Target, a toxin from Eggerthella sinensis: MAEIKVHPRVHRRHPEIDDEDVRSAWRNAIRFVLRQLNEKDHYLVIGQGASGRVIEIVAAREDNGSVLVFHAMTPPSKKTLKELGFIRR

Starting minibinder, 87 residues: NEEEELLREALRIVREMQREVARRVKGESGRIAAQFMGFLKGILLQILRDPDLDLREKRRRAKRQLRNMREYVRRVVEEEEEEEEEQ

Co-folded model of the target and the binder:
């Protein structure tokens, strides 16, 4: 099973979000899209954290199969919700 | 019964939040917020309909979900008001 790593900057920007919230949101992803970039694929995800809050996260898959989460926030931003399909009437 | 009363009260609170978003958040932002509120309502209904949760746990989790939904409404209204000030 791939390891989930959380970049330290995530907690600095959003101290209310801990590692357990991030890992829960990744493992219990509700919606996601794959962003294909020049060097690495990024995943934009919303999932339910251990706190019950819906958390947006951005993660990259590393060469060894591990997942590095380098962005998380709650609640999800308007841009993220739009990108994940919350724009229909 | 108490479960039916909990469900009815929770849905009343969600309806008021949905009306607030519809009233205060316009255009595309309002459509996005309305759709996400429906999604959050779905999570609330999953809690209230979960046969493995007793009433005490349903109350606790529902209260937490409603608080999270209120926080979202506050955030999206604040963002709308800031955008209006900048225009």
């Amino acid at each position: 099973m791939a390891e989930i790593k959380v970049h330290p900057r995530v907690h600095r920007r959003h101290p209310e979000i801990d590692d357990e919230d991030v890992r829960s949101a990744w493992r219990n992803a509700i919606r996601f899209v794959l962003r294909q970039l020049n060097e690495k694929d990024h995943y934009l995800v919303i999932g339910q954290g251990a706190s019950g809050r819906v958390i947006e996260i951005v993660a990259a898959r590393e060469d060894n199969g591990s997942v590095l989460v380098f962005h998380a926030m709650t609640p999800p931003s308007k841009k993220t919700l739009k990108e994940l399909g919350f724009i229909r009437r | 019964n108490e479960e039916e009363e909990l469900l009815r009260e929770a849905l009343r609170i969600v309806r008021e939040m949905q009306r607030e978003v519809a009233r205060r958040v316009k255009g595309e932002s309002g459509r996005i917020a309305a759709q996400f509120m429906g999604f959050l309502k779905g999570i609330l209904l999953q809690i209230l309909r979960d046969p493995d949760l007793d009433l005490r746990e349903k109350r606790r989790r529902a209260k937490r979900q409603l608080r999270n939904m209120r926080e979202y409404v506050r955030r999206v209204v604040e963002e709308e008001e800031e955008e209006e000030e900048e225009q």

The target site combines a nonpolar patch (Ile30, Val54, Pro75, Pro76, Leu81, Phe86, Ile87) with the basic side chains of Arg53, Lys78 and Lys82. The binder's second and third helices face it. All structures and binding outcomes here come from computation, not measurement. Each variant is made from the current lead, initially the starting design, and compared with it.

## Position 32

Q: What does leucine in place of the binder's Ile32 do?

A: It ranks worse. Ile32 rests against the target's Lys78, Leu81, Lys82, Phe86 and Ile87, while the variant has no reliable modelled placement. Leucine is equally large but branches differently, so shape may matter.

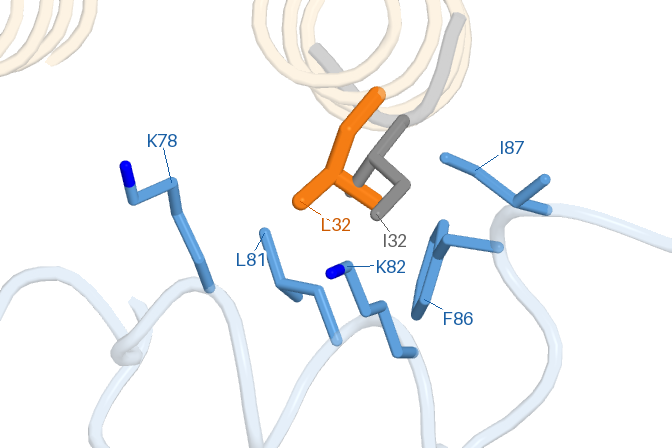
Leucine (new, orange) in place of Ile32 (old, gray), with target residues in blue, including Leu81 and Ile87. These views use one predicted model apiece and draw its polar contacts as dashes; the description keeps to bonds found in a majority of the models.

## Position 36

Q: How does methionine in place of Phe36 fare?

A: It scores far below the current lead. Phe36 lies against the target's Val54, Pro76, Leu81 and Phe86. The variant's docking is uncertain, but a flexible chain plausibly fills this space less well than a flat ring.

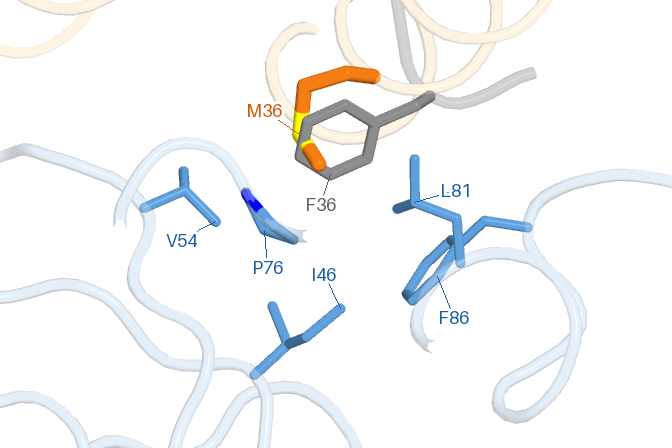
Methionine in place of Phe36, near the target's Val54, Leu81 and Phe86.

## Position 43

Q: What about valine in place of Ile43?

A: It is a far poorer predicted binder, with no dependable pose. Ile43 only grazes the target's Gln48 and Val54, so its contacts do not explain why losing one carbon costs so much.

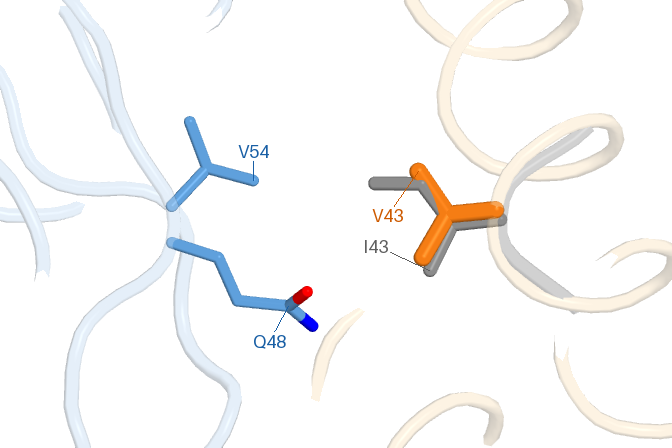
Valine in place of Ile43, with the target's Gln48 and Val54.

## Positions 64 and 71

Q: What follows from lysine in place of Arg64 and leucine in place of Glu71?

A: The pair ranks far worse, and its placement is unresolved. Arg64 touches the target's Ser51 and hydrogen-bonds to its backbone; Glu71 forms a salt bridge with the target's Arg53. Leucine cannot make that bridge, but neither substitution is tested alone.

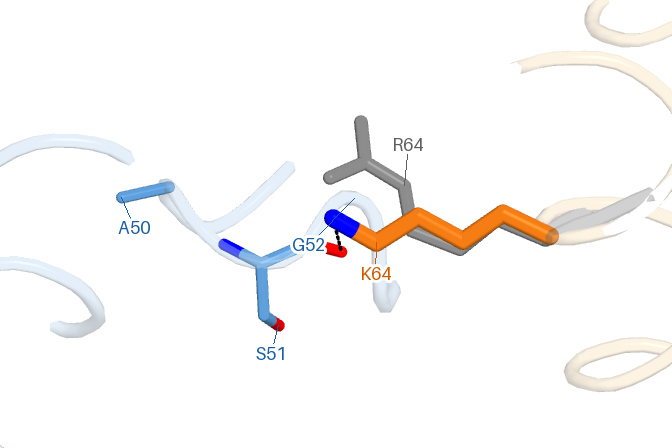
Lysine in place of Arg64, beside the target's Ser51 and Gly52.

## Positions 36 and 72

Q: How about threonine in place of Phe36 and leucine in place of Tyr72?

A: Together they are expected to reduce affinity greatly, and no trustworthy pose emerges. Both remove rings from the nonpolar patch, where Tyr72 covers the target's Pro75 and Leu81. Their separate effects are unknown.

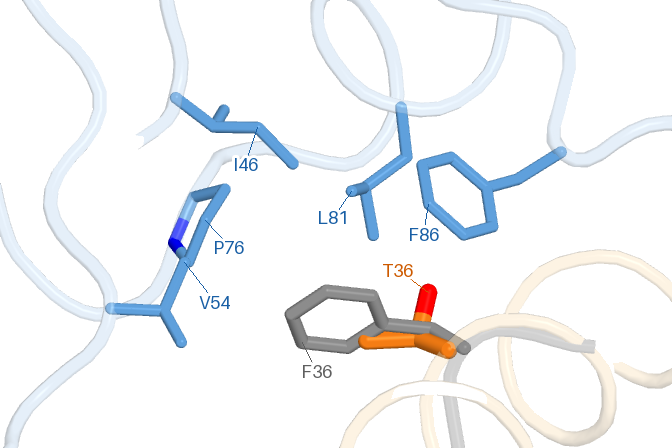
Threonine in place of Phe36, overlaid on the earlier pose near the target's Pro76 and Leu81.

## Positions 40 and 83

Q: What comes of isoleucine in place of Leu40 and aspartate in place of Glu83?

A: The variant scores below the current lead, with uncertain docking. Leu40 skims the target's Val54, and Glu83 pairs with the target's Lys78. Shorter aspartate might not reach, though either substitution could be responsible.

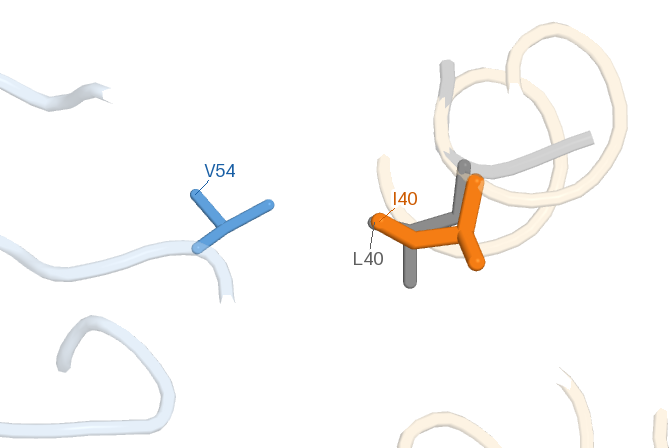
Isoleucine in place of Leu40, near the target's Val54.

## Position 39

Q: What does leucine in place of Phe39 do?

A: It is a better predicted binder and becomes the current lead. Like the ring, leucine sits against the target's Ile30 and Phe86. Unchanged partners leave the gain unexplained, though a smaller nonpolar group may fit more comfortably.

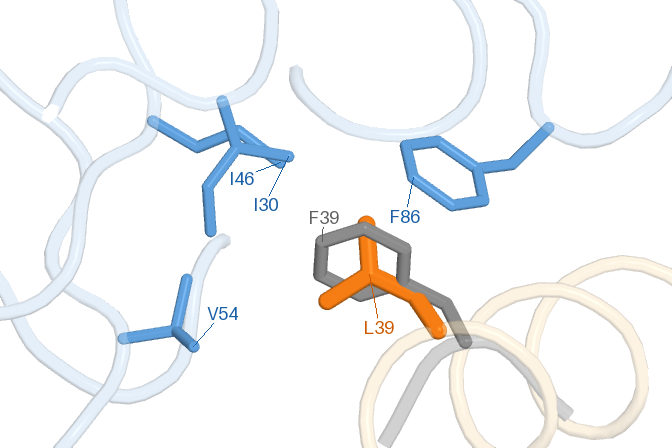
Leucine in place of Phe39, with the target's Ile30 and Phe86.

## Position 36

Q: How does histidine in place of Phe36 compare?

A: It ranks far worse and cannot be placed reliably. Histidine keeps a ring, but a smaller, polar one, probably ill suited to the target's Val54 and Leu81.

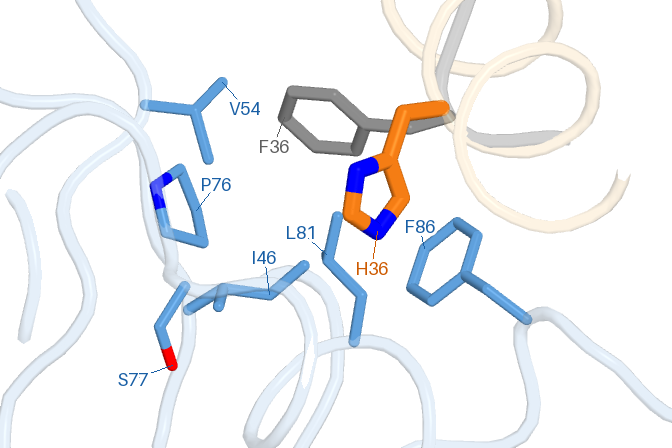
Histidine in place of Phe36, overlaid on the earlier pose near the target's Val54 and Leu81.

## Position 43

Q: And asparagine in place of Ile43?

A: Predicted affinity falls sharply, and the pose is doubtful. Ile43 only brushes the target's Ile30, Gln48 and Val54. Since valine also does badly, isoleucine's full nonpolar bulk may support the binder's own fold.

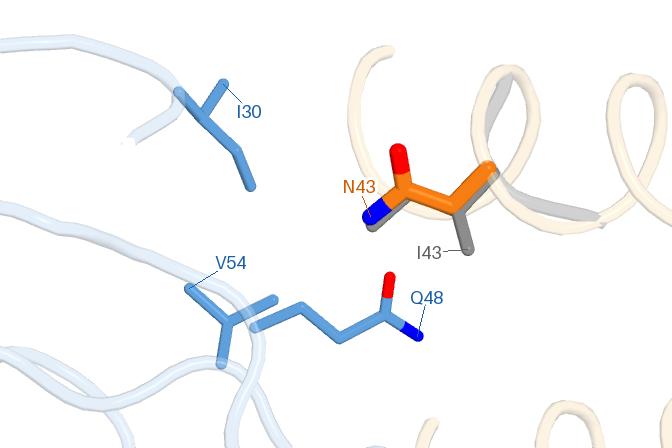
Asparagine in place of Ile43, overlaid on the earlier pose near the target's Ile30, Gln48 and Val54.

## Position 40

Q: What happens with tyrosine in place of Leu40?

A: It is a poorer predicted binder. Where leucine hardly reaches the target's Val54, tyrosine presses on Arg53 and Val54 and hydrogen-bonds to the latter's backbone. The binder's Gln65 and Asn68 also gain contacts, so the contacts do not account for the decline.

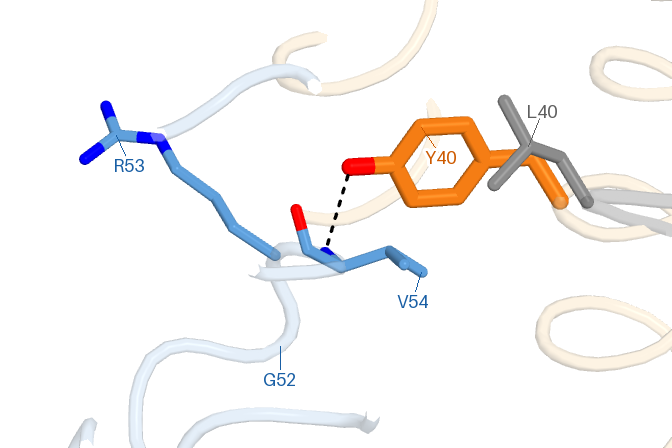
Tyrosine in place of Leu40, beside the target's Arg53 and Val54.

## Position 32

Q: How does phenylalanine in place of Ile32 fare?

A: It scores far below the current lead, without a credible pose. The ring may be too broad for isoleucine's niche among the target's Lys78, Leu81, Lys82 and Ile87.

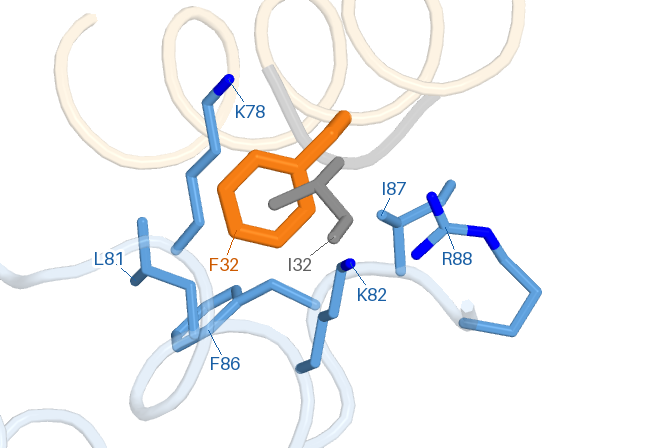
Phenylalanine in place of Ile32, among the target's Leu81, Lys82 and Ile87.

## Position 36

Q: What about leucine in place of Phe36?

A: It ranks far worse. Leucine keeps the target's Pro76 and Leu81 but loses Val54 and Phe86, suggesting it cannot span the patch. Elsewhere, the binder's Ser29 and Glu83 release the target's Lys78, Glu28 shifts onto it from Lys82, and Gln35 gains a hydrogen bond to the target's Phe86 backbone.

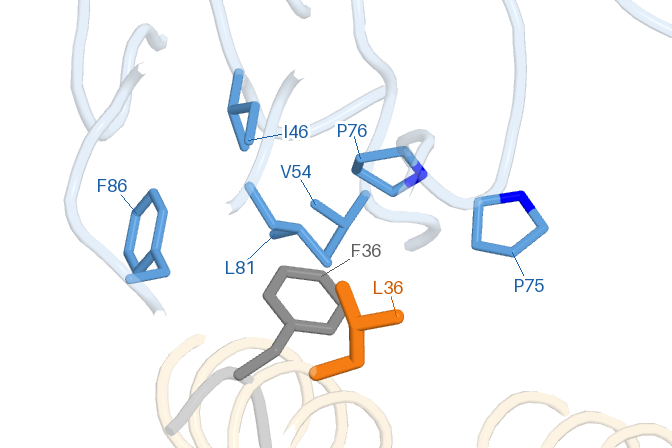
Leucine in place of Phe36, near the target's Val54, Pro76, Leu81 and Phe86.

## Position 32

Q: What does glutamate in place of Ile32 do?

A: It is expected to reduce affinity greatly, and its docking is unsettled. Despite the target's nearby lysines, a charge probably sits badly against Leu81 and Ile87.

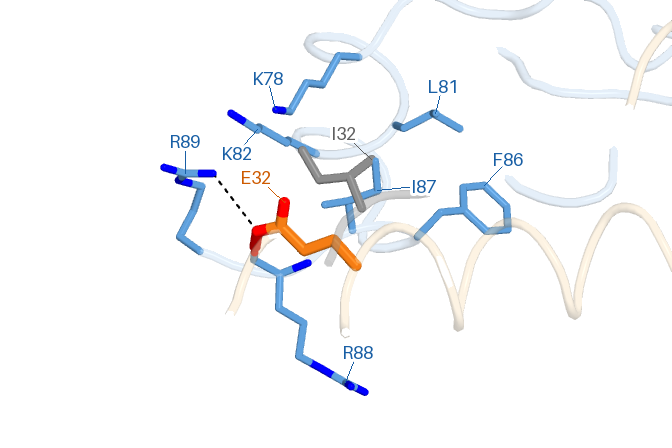
Glutamate in place of Ile32, near the target's Lys78, Leu81 and Lys82.

## Position 36

Q: And glutamine in place of Phe36?

A: This is a far poorer predicted binder, with no reliable placement. A polar amide presumably cannot replace the ring's broad nonpolar cover of the target.

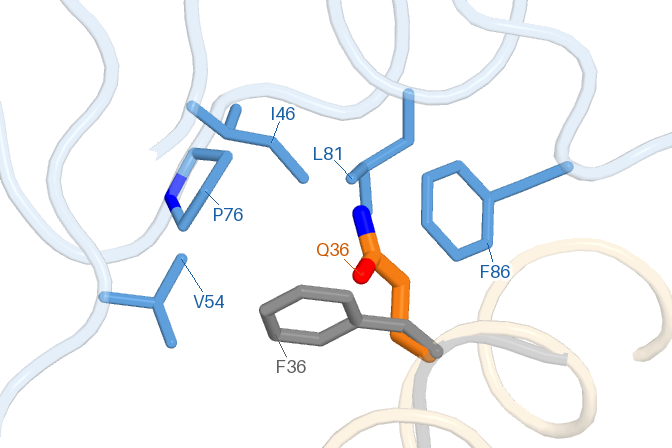
Glutamine in place of Phe36, overlaid on the earlier pose near the target's Leu81 and Phe86.

## Position 35

Q: How does asparagine in place of Gln35 compare?

A: It ranks better and is carried forward. In the current lead, glutamine simply leans on the target's Phe86. Asparagine keeps that contact and hydrogen-bonds to the backbones of Phe86 and Arg88, so the shorter amide seems better positioned for this loop.

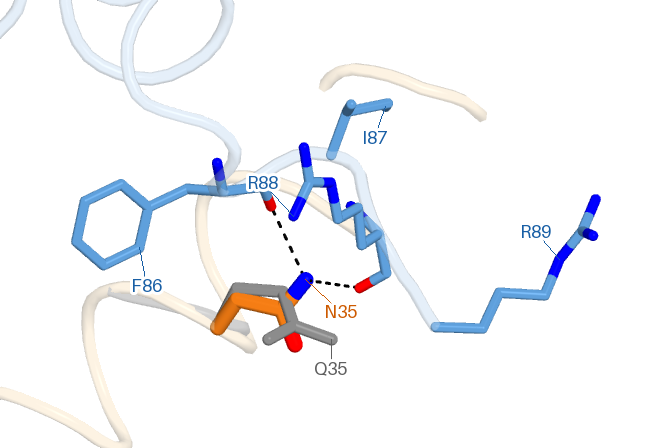
Asparagine in place of Gln35, beside the target's Phe86 and Arg88.

## Position 32

Q: What follows from tryptophan in place of Ile32?

A: The variant scores far below the current lead and lacks a dependable pose. The double ring likely crowds the target's Leu81, Phe86 and Ile87, which isoleucine touches.

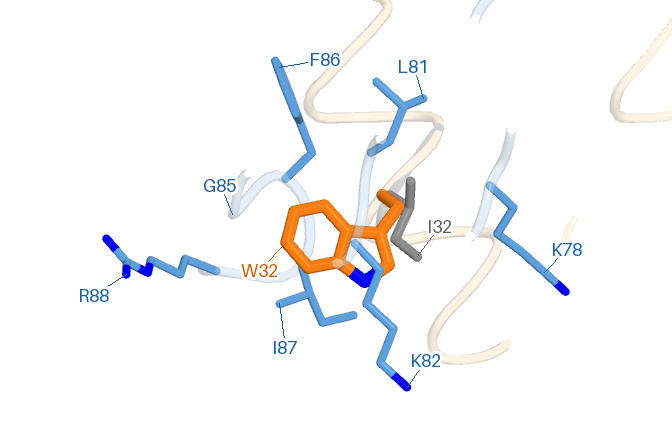
Tryptophan in place of Ile32, overlaid on the earlier pose near the target's Leu81, Phe86 and Ile87.

## Positions 31 and 68

Q: What comes of glutamate in place of Arg31 and phenylalanine in place of Asn68?

A: The pair is expected to enhance affinity and becomes the current lead. Both old residues make only glancing contact. Glu31 meets the target's Ile87 and hydrogen-bonds to the Arg88 backbone, while the binder's Asn35 loses its bond there. Phe68 lies across the target's Arg53, Val54 and Pro75. The binder's Glu71 and Arg75 also gain contacts, with the target's Pro75 and Pro76 respectively. An acid near a basic tail and a ring on nonpolar surface could each help, but neither is isolated.

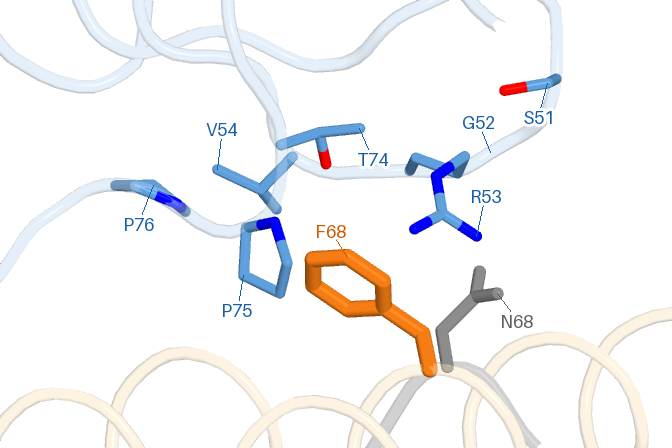
Phenylalanine in place of Asn68, with the target's Arg53, Val54 and Pro75.

## Position 64

Q: What does aspartate in place of Arg64 do?

A: It ranks about level, and the current lead stays. Aspartate still touches the target's Ser51 but loses the backbone hydrogen bond, which apparently contributes little.

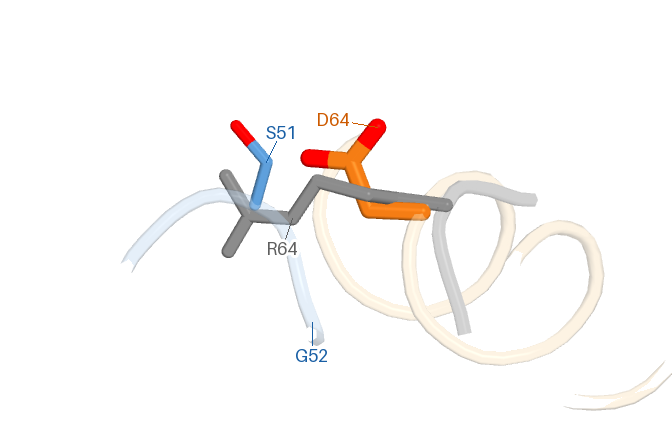
Aspartate in place of Arg64, beside the target's Ser51 and Gly52.

## The resulting design

The best design carries Glu31, Asn35, Leu39 and Phe68. It ranks far better than the start, with a confidently modelled interface.

Final sequence: NEEEELLREALRIVREMQREVARRVKGESGEIAANFMGLLKGILLQILRDPDLDLREKRRRAKRQLRFMREYVRRVVEEEEEEEEEQ

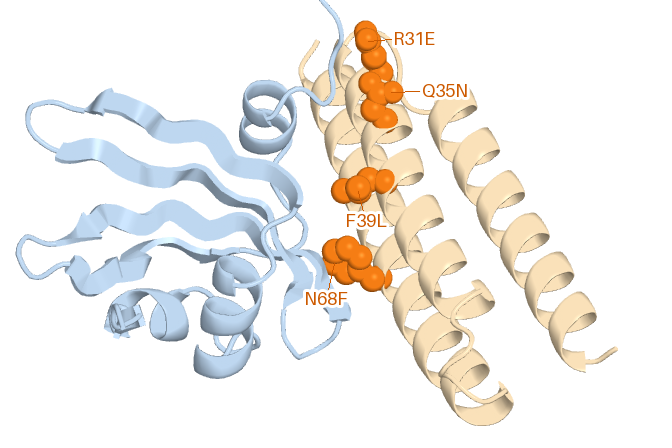
The whole complex, with the target pale blue, the binder pale orange and the changed side chains as orange spheres.

The predictions favor a closely fitted nonpolar center on the binder: isoleucine at 32, phenylalanine at 36 and leucine at 39, covering the target around Leu81 and Phe86. They also favor keeping Ile43 and Leu40, despite their light contacts.

At the edges, they favor asparagine at binder position 35 for backbone hydrogen bonding and, as a pair, glutamate at 31 and phenylalanine at 68. The binder's Tyr72 covers the target's Pro75, while Glu28 and Glu71 pair with the target's Lys82 and Arg53, though none is tested alone. Position 64 tolerates charge reversal.

The predictions argue against reshaping, enlarging or charging position 32, putting smaller or polar side chains at 36 or 43, and adding a bulky ring at 40.